# Fitting a Minibinder to a Nuclear Transport Factor 2 Family Protein

How can a protein cover an oily surface without stranding the charges beside it? That is the problem posed by this site on a nuclear transport factor 2 family protein from Alkalibacillus, where leucines, isoleucines and aromatic rings lie among aspartates and glutamates. Burying nonpolar groups generally helps binding, while burying a charge is costly unless it finds a partner.

The target sequence, which may be one domain of the protein: MNIVCEESCGNAPRKALLRDFSIALTSGDVDAFQDLAVDDLEWQYVGGDKIVGLDQLRHTIQSKGEDNIQELRLENIITHGKTAAVDGVIHYENETYMFCDVYEFNRADKNGKVTKVKSYLIPVPS

The starting binder, a helical design of 66 residues: SKEKRKRFRAAVKLFRKLIREARETKDKEIREGLIEALREVLEYLAERSKKIRMIQLLKIEIRALQ

Predicted structure:
Amino acid sequence: MNIVCEESCGNAPRKALLRDFSIALTSGDVDAFQDLAVDDLEWQYVGGDKIVGLDQLRHTIQSKGEDNIQELRLENIITHGKTAAVDGVIHYENETYMFCDVYEFNRADKNGKVTKVKSYLIPVPS
Amino acid sequence: SKEKRKRFRAAVKLFRKLIREARETKDKEIREGLIEALREVLEYLAERSKKIRMIQLLKIEIRALQ
Repeated sequence: MNIVCEESCGNAPRKALLRDFSIALTSGDVDAFQDLAVDDLEWQYVGGDKIVGLDQLRHTIQSKGEDNIQELRLENIITHGKTAAVDGVIHYENETYMFCDVYEFNRADKNGKVTKVKSYLIPVPS
Repeated sequence: SKEKRKRFRAAVKLFRKLIREARETKDKEIREGLIEALREVLEYLAERSKKIRMIQLLKIEIRALQ
């Protein structure tokens, strides 16, 4: 999997955390979620499912085999207080999606953990 | 395996064909039949993929038909 991150995407601790969380989610690295999110994390896919609980999310993303993800591109990482947003592009073998994930943390400081994520997904011509 | 990846890609192509047909038809019974077929194809894909964003997008597209 190729990872592209805009020059400033990791220039702050929370931005680096969001970059690493996005990479871990895309690659199915379940260990990264344990340190970054609360156990009762809520992940809402707008128009789709709501995944409740870190264990349910880990189970959903855990791979039995390798998926061919060609590229994860992180374009913007914006942080303010307890809120953040990450947008970008995912290139699969035959599908391309643009996304925007809006994060809520339980604290504004570096010790904060993700409590909620809202995901917007749009297919684009590949 | 190469064979499994080929079958997976074929299922994604089938989903895209069926979703287009379901969006275009004016016949309620044909649309409902296409929605059921789409759910079956999605189940096949979801059992064989950990691409959570892709699977969620496909669910969103089916729900938009209803």

All structures and binding effects here are computed, and only experiments could confirm them. Each step makes one mutation in the binder and is compared with the current lead, the best design so far. At the outset this is the starting binder, for which the model finds no reliable placement on the target.

## The loop and the third helix

What happens with K51A, in the loop before the binder's third helix? Predicted affinity rises sharply. Where there was no dependable arrangement, there is now a complex in which the binder's Ala51 rests against the target's Tyr92. Lysine may have placed a charge where it was poorly accommodated, although with no earlier contacts to compare, this is only an inference. The Ala51 design becomes the current lead.

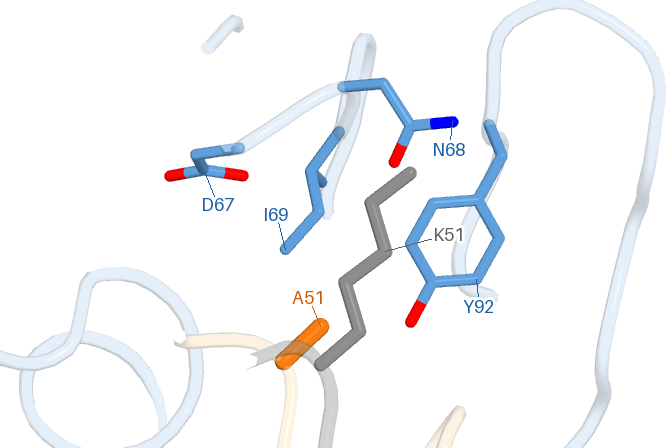
K51A beside the target's Asp67, Asn68, Ile69 and Tyr92, with the old side chain in gray, the new one in orange and target residues in blue. Each close-up shows one of several predicted models, with close polar atoms joined by dashes; the description keeps to bonds found in a majority of the models.

What does I60A do, farther along in the third helix? The prediction is essentially unchanged. Ile60 lies over the target's Gly47 and Gly48, whereas alanine reaches only Gly47. The extra coverage seems to be worth little in this design, and the current lead keeps its isoleucine.

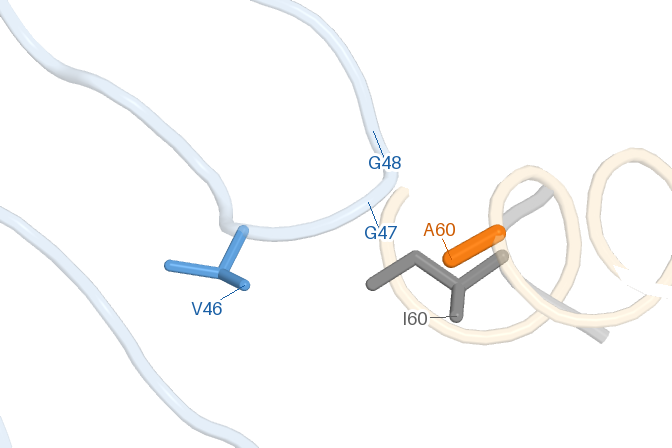
I60A near the target's Val46, Gly47 and Gly48.

How about Q56K, one turn back? It comes out far behind in the prediction. The binder's Gln56 sits against the target's Tyr45 and Asp49, hydrogen bonding to both the side chain and the backbone of the aspartate. With lysine, the model can no longer place the binder reliably. A nearby acid might seem to invite a positive charge, but the likely reading is that this spot is too sheltered for one. Gln56 stays.

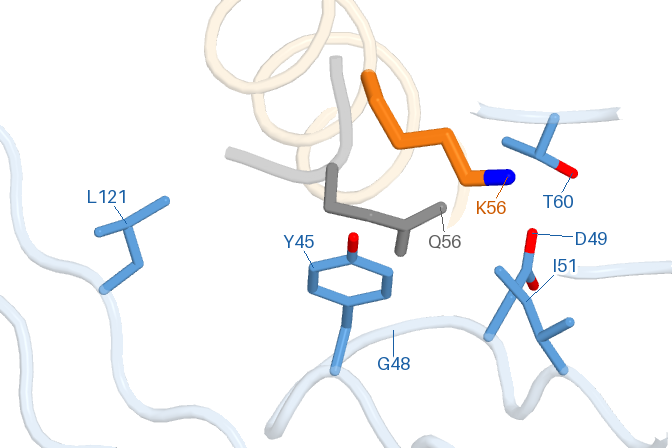
Q56K among the target's Tyr45, Asp49, Ile51 and Thr60.

What follows from R53V, near the start of the same helix? This mutation is expected to reduce affinity. Arg53 runs past the target's Leu25, Ile90 and Leu121, hydrogen bonds to Thr26 and forms a salt bridge with Asp101. Valine still meets Ile90 and Leu121 but gives up the rest. It probably lacks the reach and charge that let arginine serve both the oily surface and the acid, so the mutation is dropped.

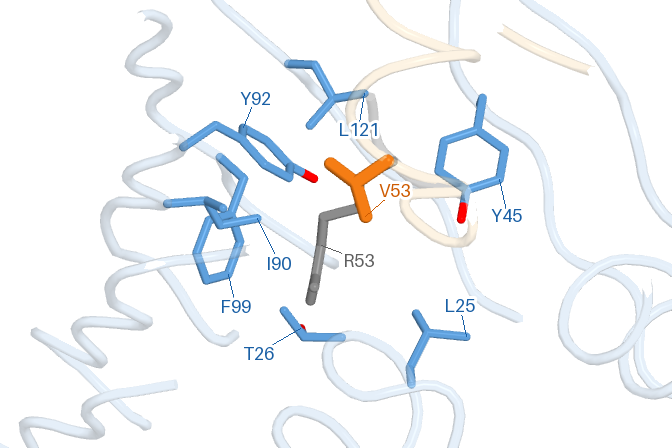
R53V with the target's Leu25, Thr26, Ile90 and Leu121.

Back in the loop, what is the effect of A51Y? Predicted affinity holds level. Tyrosine keeps the contact with the target's Tyr92, spreads onto Ser27, Asp67, Asn68 and Ile69, and hydrogen bonds to Asp67. Meanwhile, the binder's Arg53 and Arg63 lose hydrogen bonds to the target, so gains and losses may cancel. Since a large ring fits, bulk alone is unlikely to have been lysine's problem here. Ala51 remains.

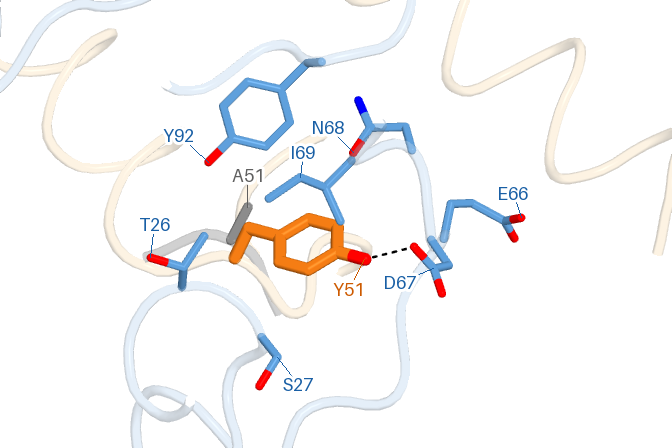
A51Y near the target's Ser27, Asp67, Asn68, Ile69 and Tyr92.

Does L57I, which moves a side-chain branch in the middle of the third helix, make a difference? The two designs are about even in the prediction. Leu57 touches the target's Tyr97, Leu121 and Pro123, and isoleucine retains all but the proline. That contact appears dispensable, but the swap earns nothing and is not adopted.

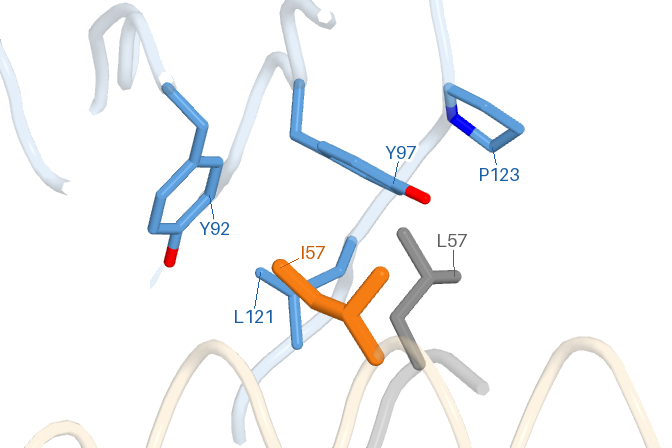
L57I facing the target's Tyr97, Leu121 and Pro123.

## The first and third helices

What comes of R9K, in the binder's first helix? There is no clear change in predicted affinity. Arg9 forms a salt bridge with the target's Glu93, while lysine merely brushes Asn94. However, the binder's Arg5, a turn away, now pairs with Glu93. A helix with several basic residues may be able to pass such a partner from one to another. The current lead keeps Arg9.

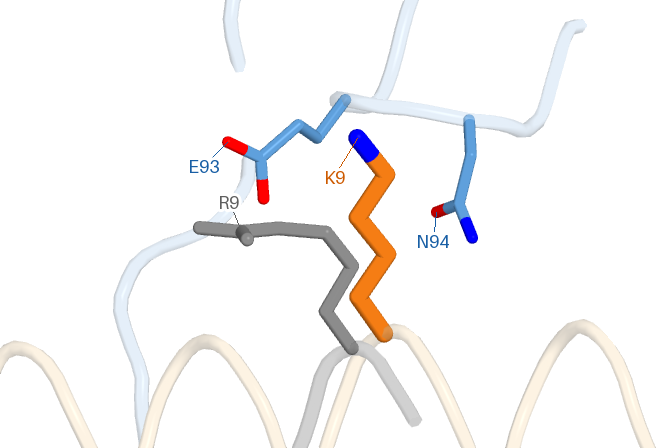
R9K alongside the target's Glu93 and Asn94.

And K59Q, which removes a charge from the third helix? It neither gains nor loses in the prediction. Lys59 lies against the target's Asp49 and makes a salt bridge with it, and glutamine offers a hydrogen bond instead. A neutral polar partner seems to be enough, perhaps because water weakens the attraction between exposed charges. Lys59 is retained.

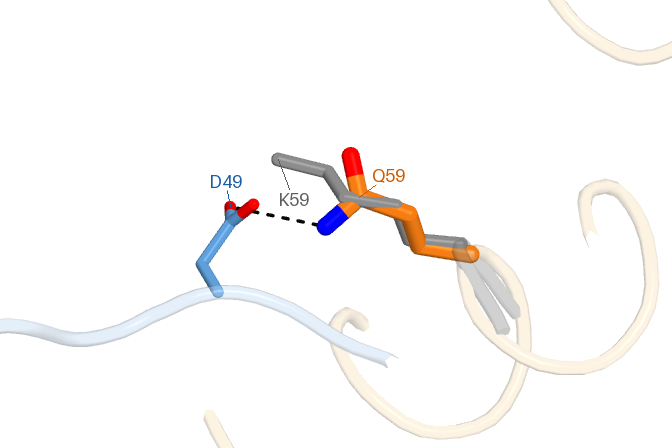
K59Q next to the target's Asp49.

What does Q56F do in that helix? Predicted affinity stays about where it was. Phenylalanine gives up glutamine's hydrogen bonds to the target's Asp49, keeps the contact with Tyr45, and adds Trp43, Ile51 and Thr60. Nonpolar contact plausibly pays for the lost polar bonds. Together with Q56K, this suggests that the spot accepts quite different neutral side chains but resists a positive one. The current lead keeps glutamine.

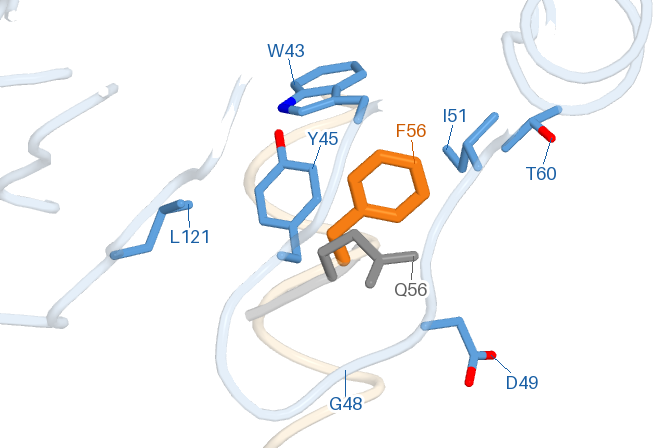
Q56F among the target's Trp43, Tyr45, Asp49, Ile51 and Thr60.

How does R16M fare, in the first helix? It draws level with the current lead in the prediction. Arg16 leans on the target's Glu95, forms a salt bridge with it and hydrogen bonds to Tyr97. Methionine preserves only the close contact with Glu95. Either the polar bonds contribute little, or new backbone bonds between the binder's loop and the target's Glu66 compensate. Arg16 stays in place.

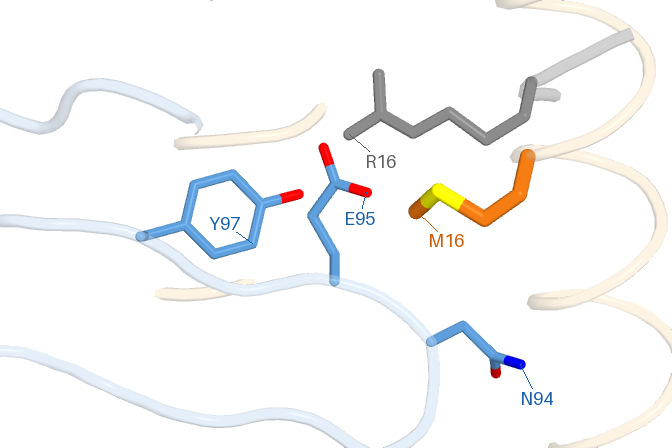
R16M near the target's Asn94, Glu95 and Tyr97.

Does S1N, at the binder's amino terminus, matter? The prediction hardly moves. Serine only grazes the target's Glu66, and asparagine has no lasting contact at all, so the mutation is set aside. Even so, contacts shift elsewhere, including a new backbone hydrogen bond between the binder's Lys50 and the target's Glu66. Such shifts can evidently appear without any predicted benefit.

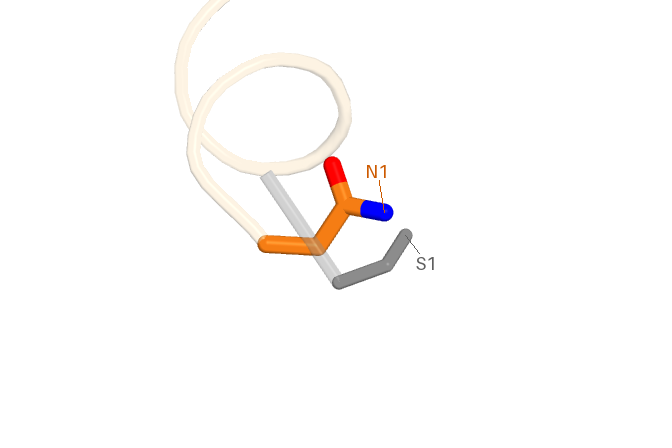
S1N, with no target residue close enough to be drawn.

What about L58M, in the third helix? Predicted affinity rises. Leu58 makes only glancing contact with the target's Tyr97, and methionine has no persistent partner on the target. The backbone bond between the binder's Lys50 and the target's Glu66 appears, but it also did so with S1N, to no advantage. The contacts therefore do not explain this gain. Met58 joins Ala51 in the current lead.

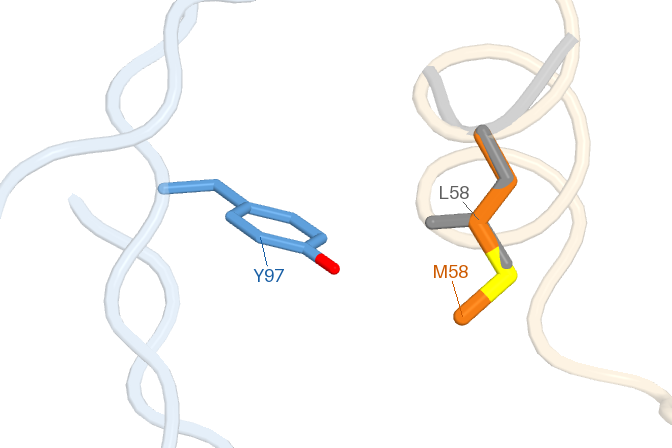
L58M near the target's Tyr97.

## Where the loop meets the third helix

What is the result of I52M, at the start of the third helix? The mutant comes out behind in the prediction. Ile52 nestles against the target's Leu25, Tyr45 and Ile61, and methionine keeps these while adding Leu57 and Thr60. Why should wider contact do worse? The contacts alone cannot say, though a flexible chain may pay more to settle here than a compact, branched one. Ile52 is kept.

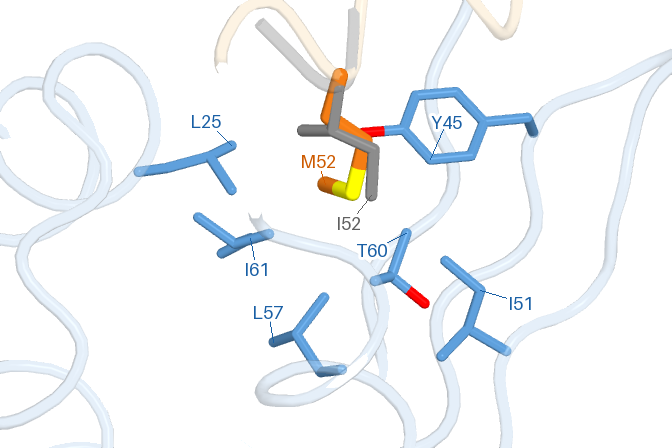
I52M among the target's Leu25, Tyr45, Leu57, Thr60 and Ile61.

And if the mutation is I52K? Predicted affinity falls. Of isoleucine's partners on the target, lysine holds only Ile61, and the binder's neighboring Arg53 loses its hydrogen bond to Thr26. A charged tip is probably a poor match for this nonpolar patch. Both long, flexible replacements thus trail isoleucine, which remains in the current lead.

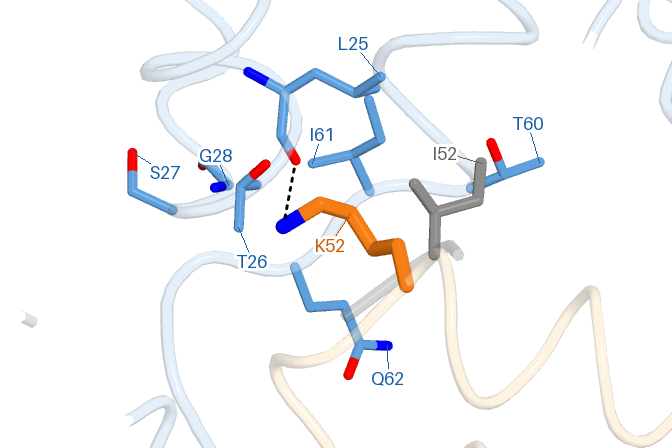
I52K near the target's Leu25, Thr26, Thr60 and Ile61.

One residue along, what does R53K bring? The prediction is much the same as for the current lead. Lysine loses arginine's contacts with the target's Leu25 and Thr26, but still meets Ile90 and Leu121, adds Phe99, and keeps the salt bridge with Asp101. Valine also lost Leu25 and Thr26, yet did worse, which points to a long side chain pairing with Asp101 as the important feature. With nothing gained, Arg53 stays.

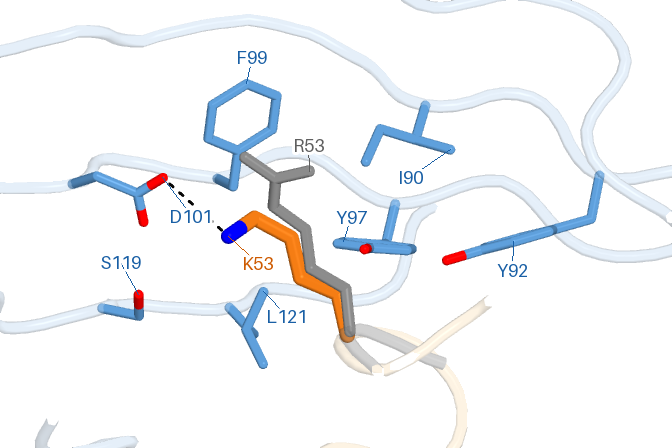
R53K with the target's Ile90, Phe99, Asp101 and Leu121.

How does the loop respond to K50L? The mutation is expected to lower affinity. Lys50 lies along the target's Gly65 and Asp67, with a salt bridge to Asp67 and a backbone hydrogen bond to Glu66. Leucine instead touches Ser63, and its backbone bonds to Asp67, as do new groups from the binder's Ser49 and Ala51. The rearranged bonding apparently fails to replace what lysine offers this acidic loop of the target. Lys50 is retained.

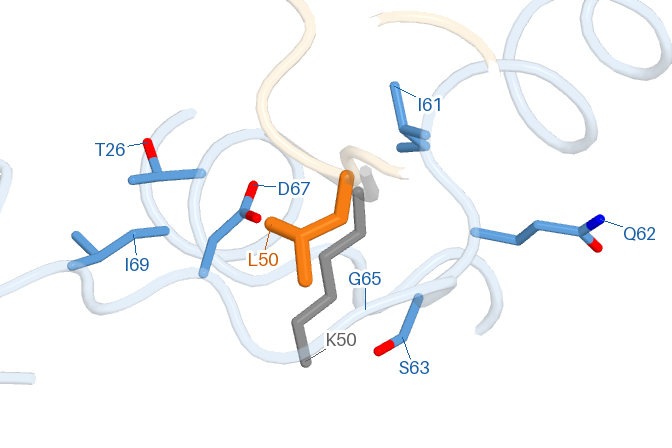
K50L beside the target's Ser63, Gly65 and Asp67.

## The third helix and its loop

What happens with L57G, which removes a side chain from the middle of the third helix? The design comes out far ahead in the prediction. Leucine's contacts with the target's Tyr97, Leu121 and Pro123 shrink to a faint touch on Tyr97 and Leu121. Elsewhere, the binder's Val12, Lys13 and Arg53 gain contact with the target's Glu95, Asn94 and Thr26, respectively. The binder's Ile52 leaves the target's Leu25 and Tyr45, and its Arg16 loses the hydrogen bond to Tyr97.

Glycine usually destabilizes a helix, so why the gain? Perhaps leucine, like the equally bulky isoleucine, props the helix away from the target, and removing it lets the binder settle differently. The contacts suggest such a shift without proving the cause. Gly57 enters the current lead alongside Ala51 and Met58.

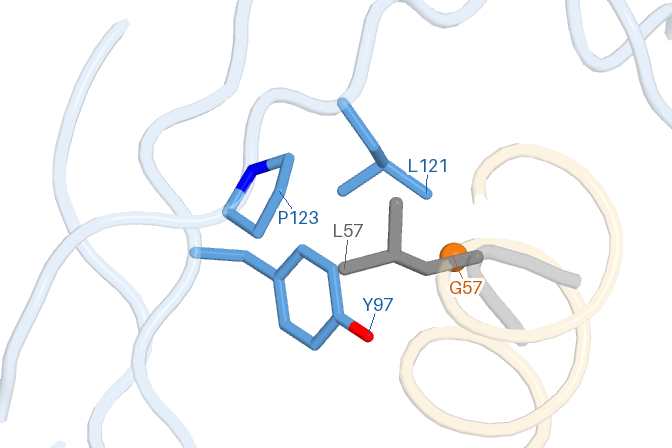
L57G opposite the target's Tyr97, Leu121 and Pro123.

In this setting, what does K50Q do in the loop? Predicted affinity drops. Lys50 now lies against the target's Ser63 and Asp67 and keeps its backbone bond to Glu66. Glutamine moves to Ile61, with its backbone bonding to Asp67. Lysine has no salt bridge here to lose, so that alone cannot account for both K50L and K50Q. Each removes a positive charge near acids and trades away the Glu66 backbone bond, suggesting that lysine helps position the loop. It stays.

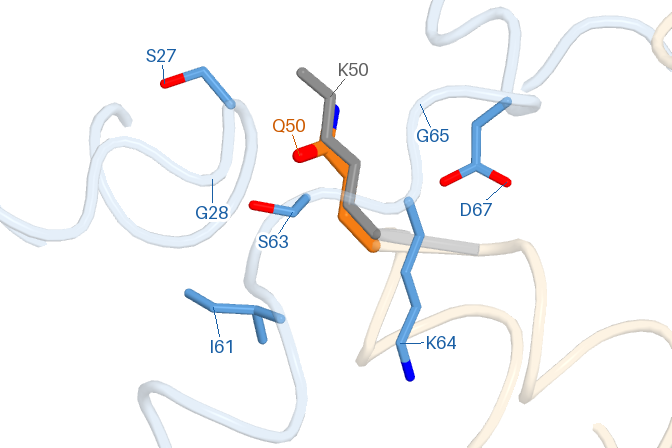
K50Q near the target's Ile61, Ser63, Gly65 and Asp67.

What is the effect of I60V, a turn beyond the glycine? It falls behind in the prediction. Ile60 now reaches the target's Val46, Gly47 and Leu121, while valine touches only Gly47. Why should this trim matter when the deeper cut to alanine did not? That comparison was made in an earlier lead, where isoleucine met only glycines. Having acquired nonpolar side chains as partners, it probably has more to lose. Ile60 is kept.

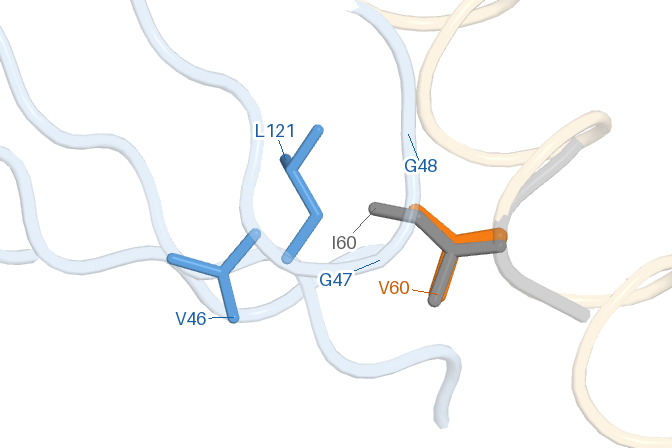
I60V near the target's Val46, Gly47 and Leu121.

## What the target asks of a binder

The best design carries K51A, L57G and L58M. It comes out far ahead of the starting binder in the prediction, and its interface is modelled with confidence.

Its sequence: SKEKRKRFRAAVKLFRKLIREARETKDKEIREGLIEALREVLEYLAERSKAIRMIQGMKIEIRALQ

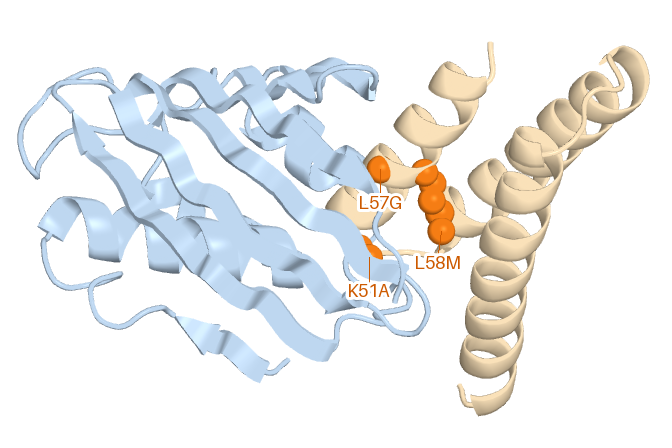
The whole final complex, with the target in pale blue, the binder in pale orange and the side chains that differ from the start as orange spheres.

The predictions favor an interface carried by the binder's third helix and the loop before it. Position 53 calls for a long, positive side chain, arginine or lysine, that crosses the target's nonpolar surface around Ile90 to reach Asp101. Isoleucine is preferred at 52, against the target's Ile61, and at 60, against its Val46 and Leu121. Position 56 takes a neutral residue beside the target's Tyr45, either glutamine bonding to Asp49 or phenylalanine making nonpolar contacts.

In the loop, the predictions favor lysine at 50, beside the target's Glu66 and Asp67, and an uncharged residue at 51, against its Tyr92. Position 57 does best with glycine. Methionine is favored at 58 for unclear reasons, though in the final model it does touch the target's Glu95. The salt bridges from binder positions 9, 16 and 59 each appear dispensable when removed singly.

The predictions argue against lysine at 51, 52 or 56, methionine at 52, leucine or glutamine at 50, a short nonpolar residue at 53, and a bulky one at 57. Once Gly57 is present, they also disfavor shortening Ile60. Above all, they favor placing each charge where it suits its surroundings and leaving the helix room to settle, over simply adding contacts.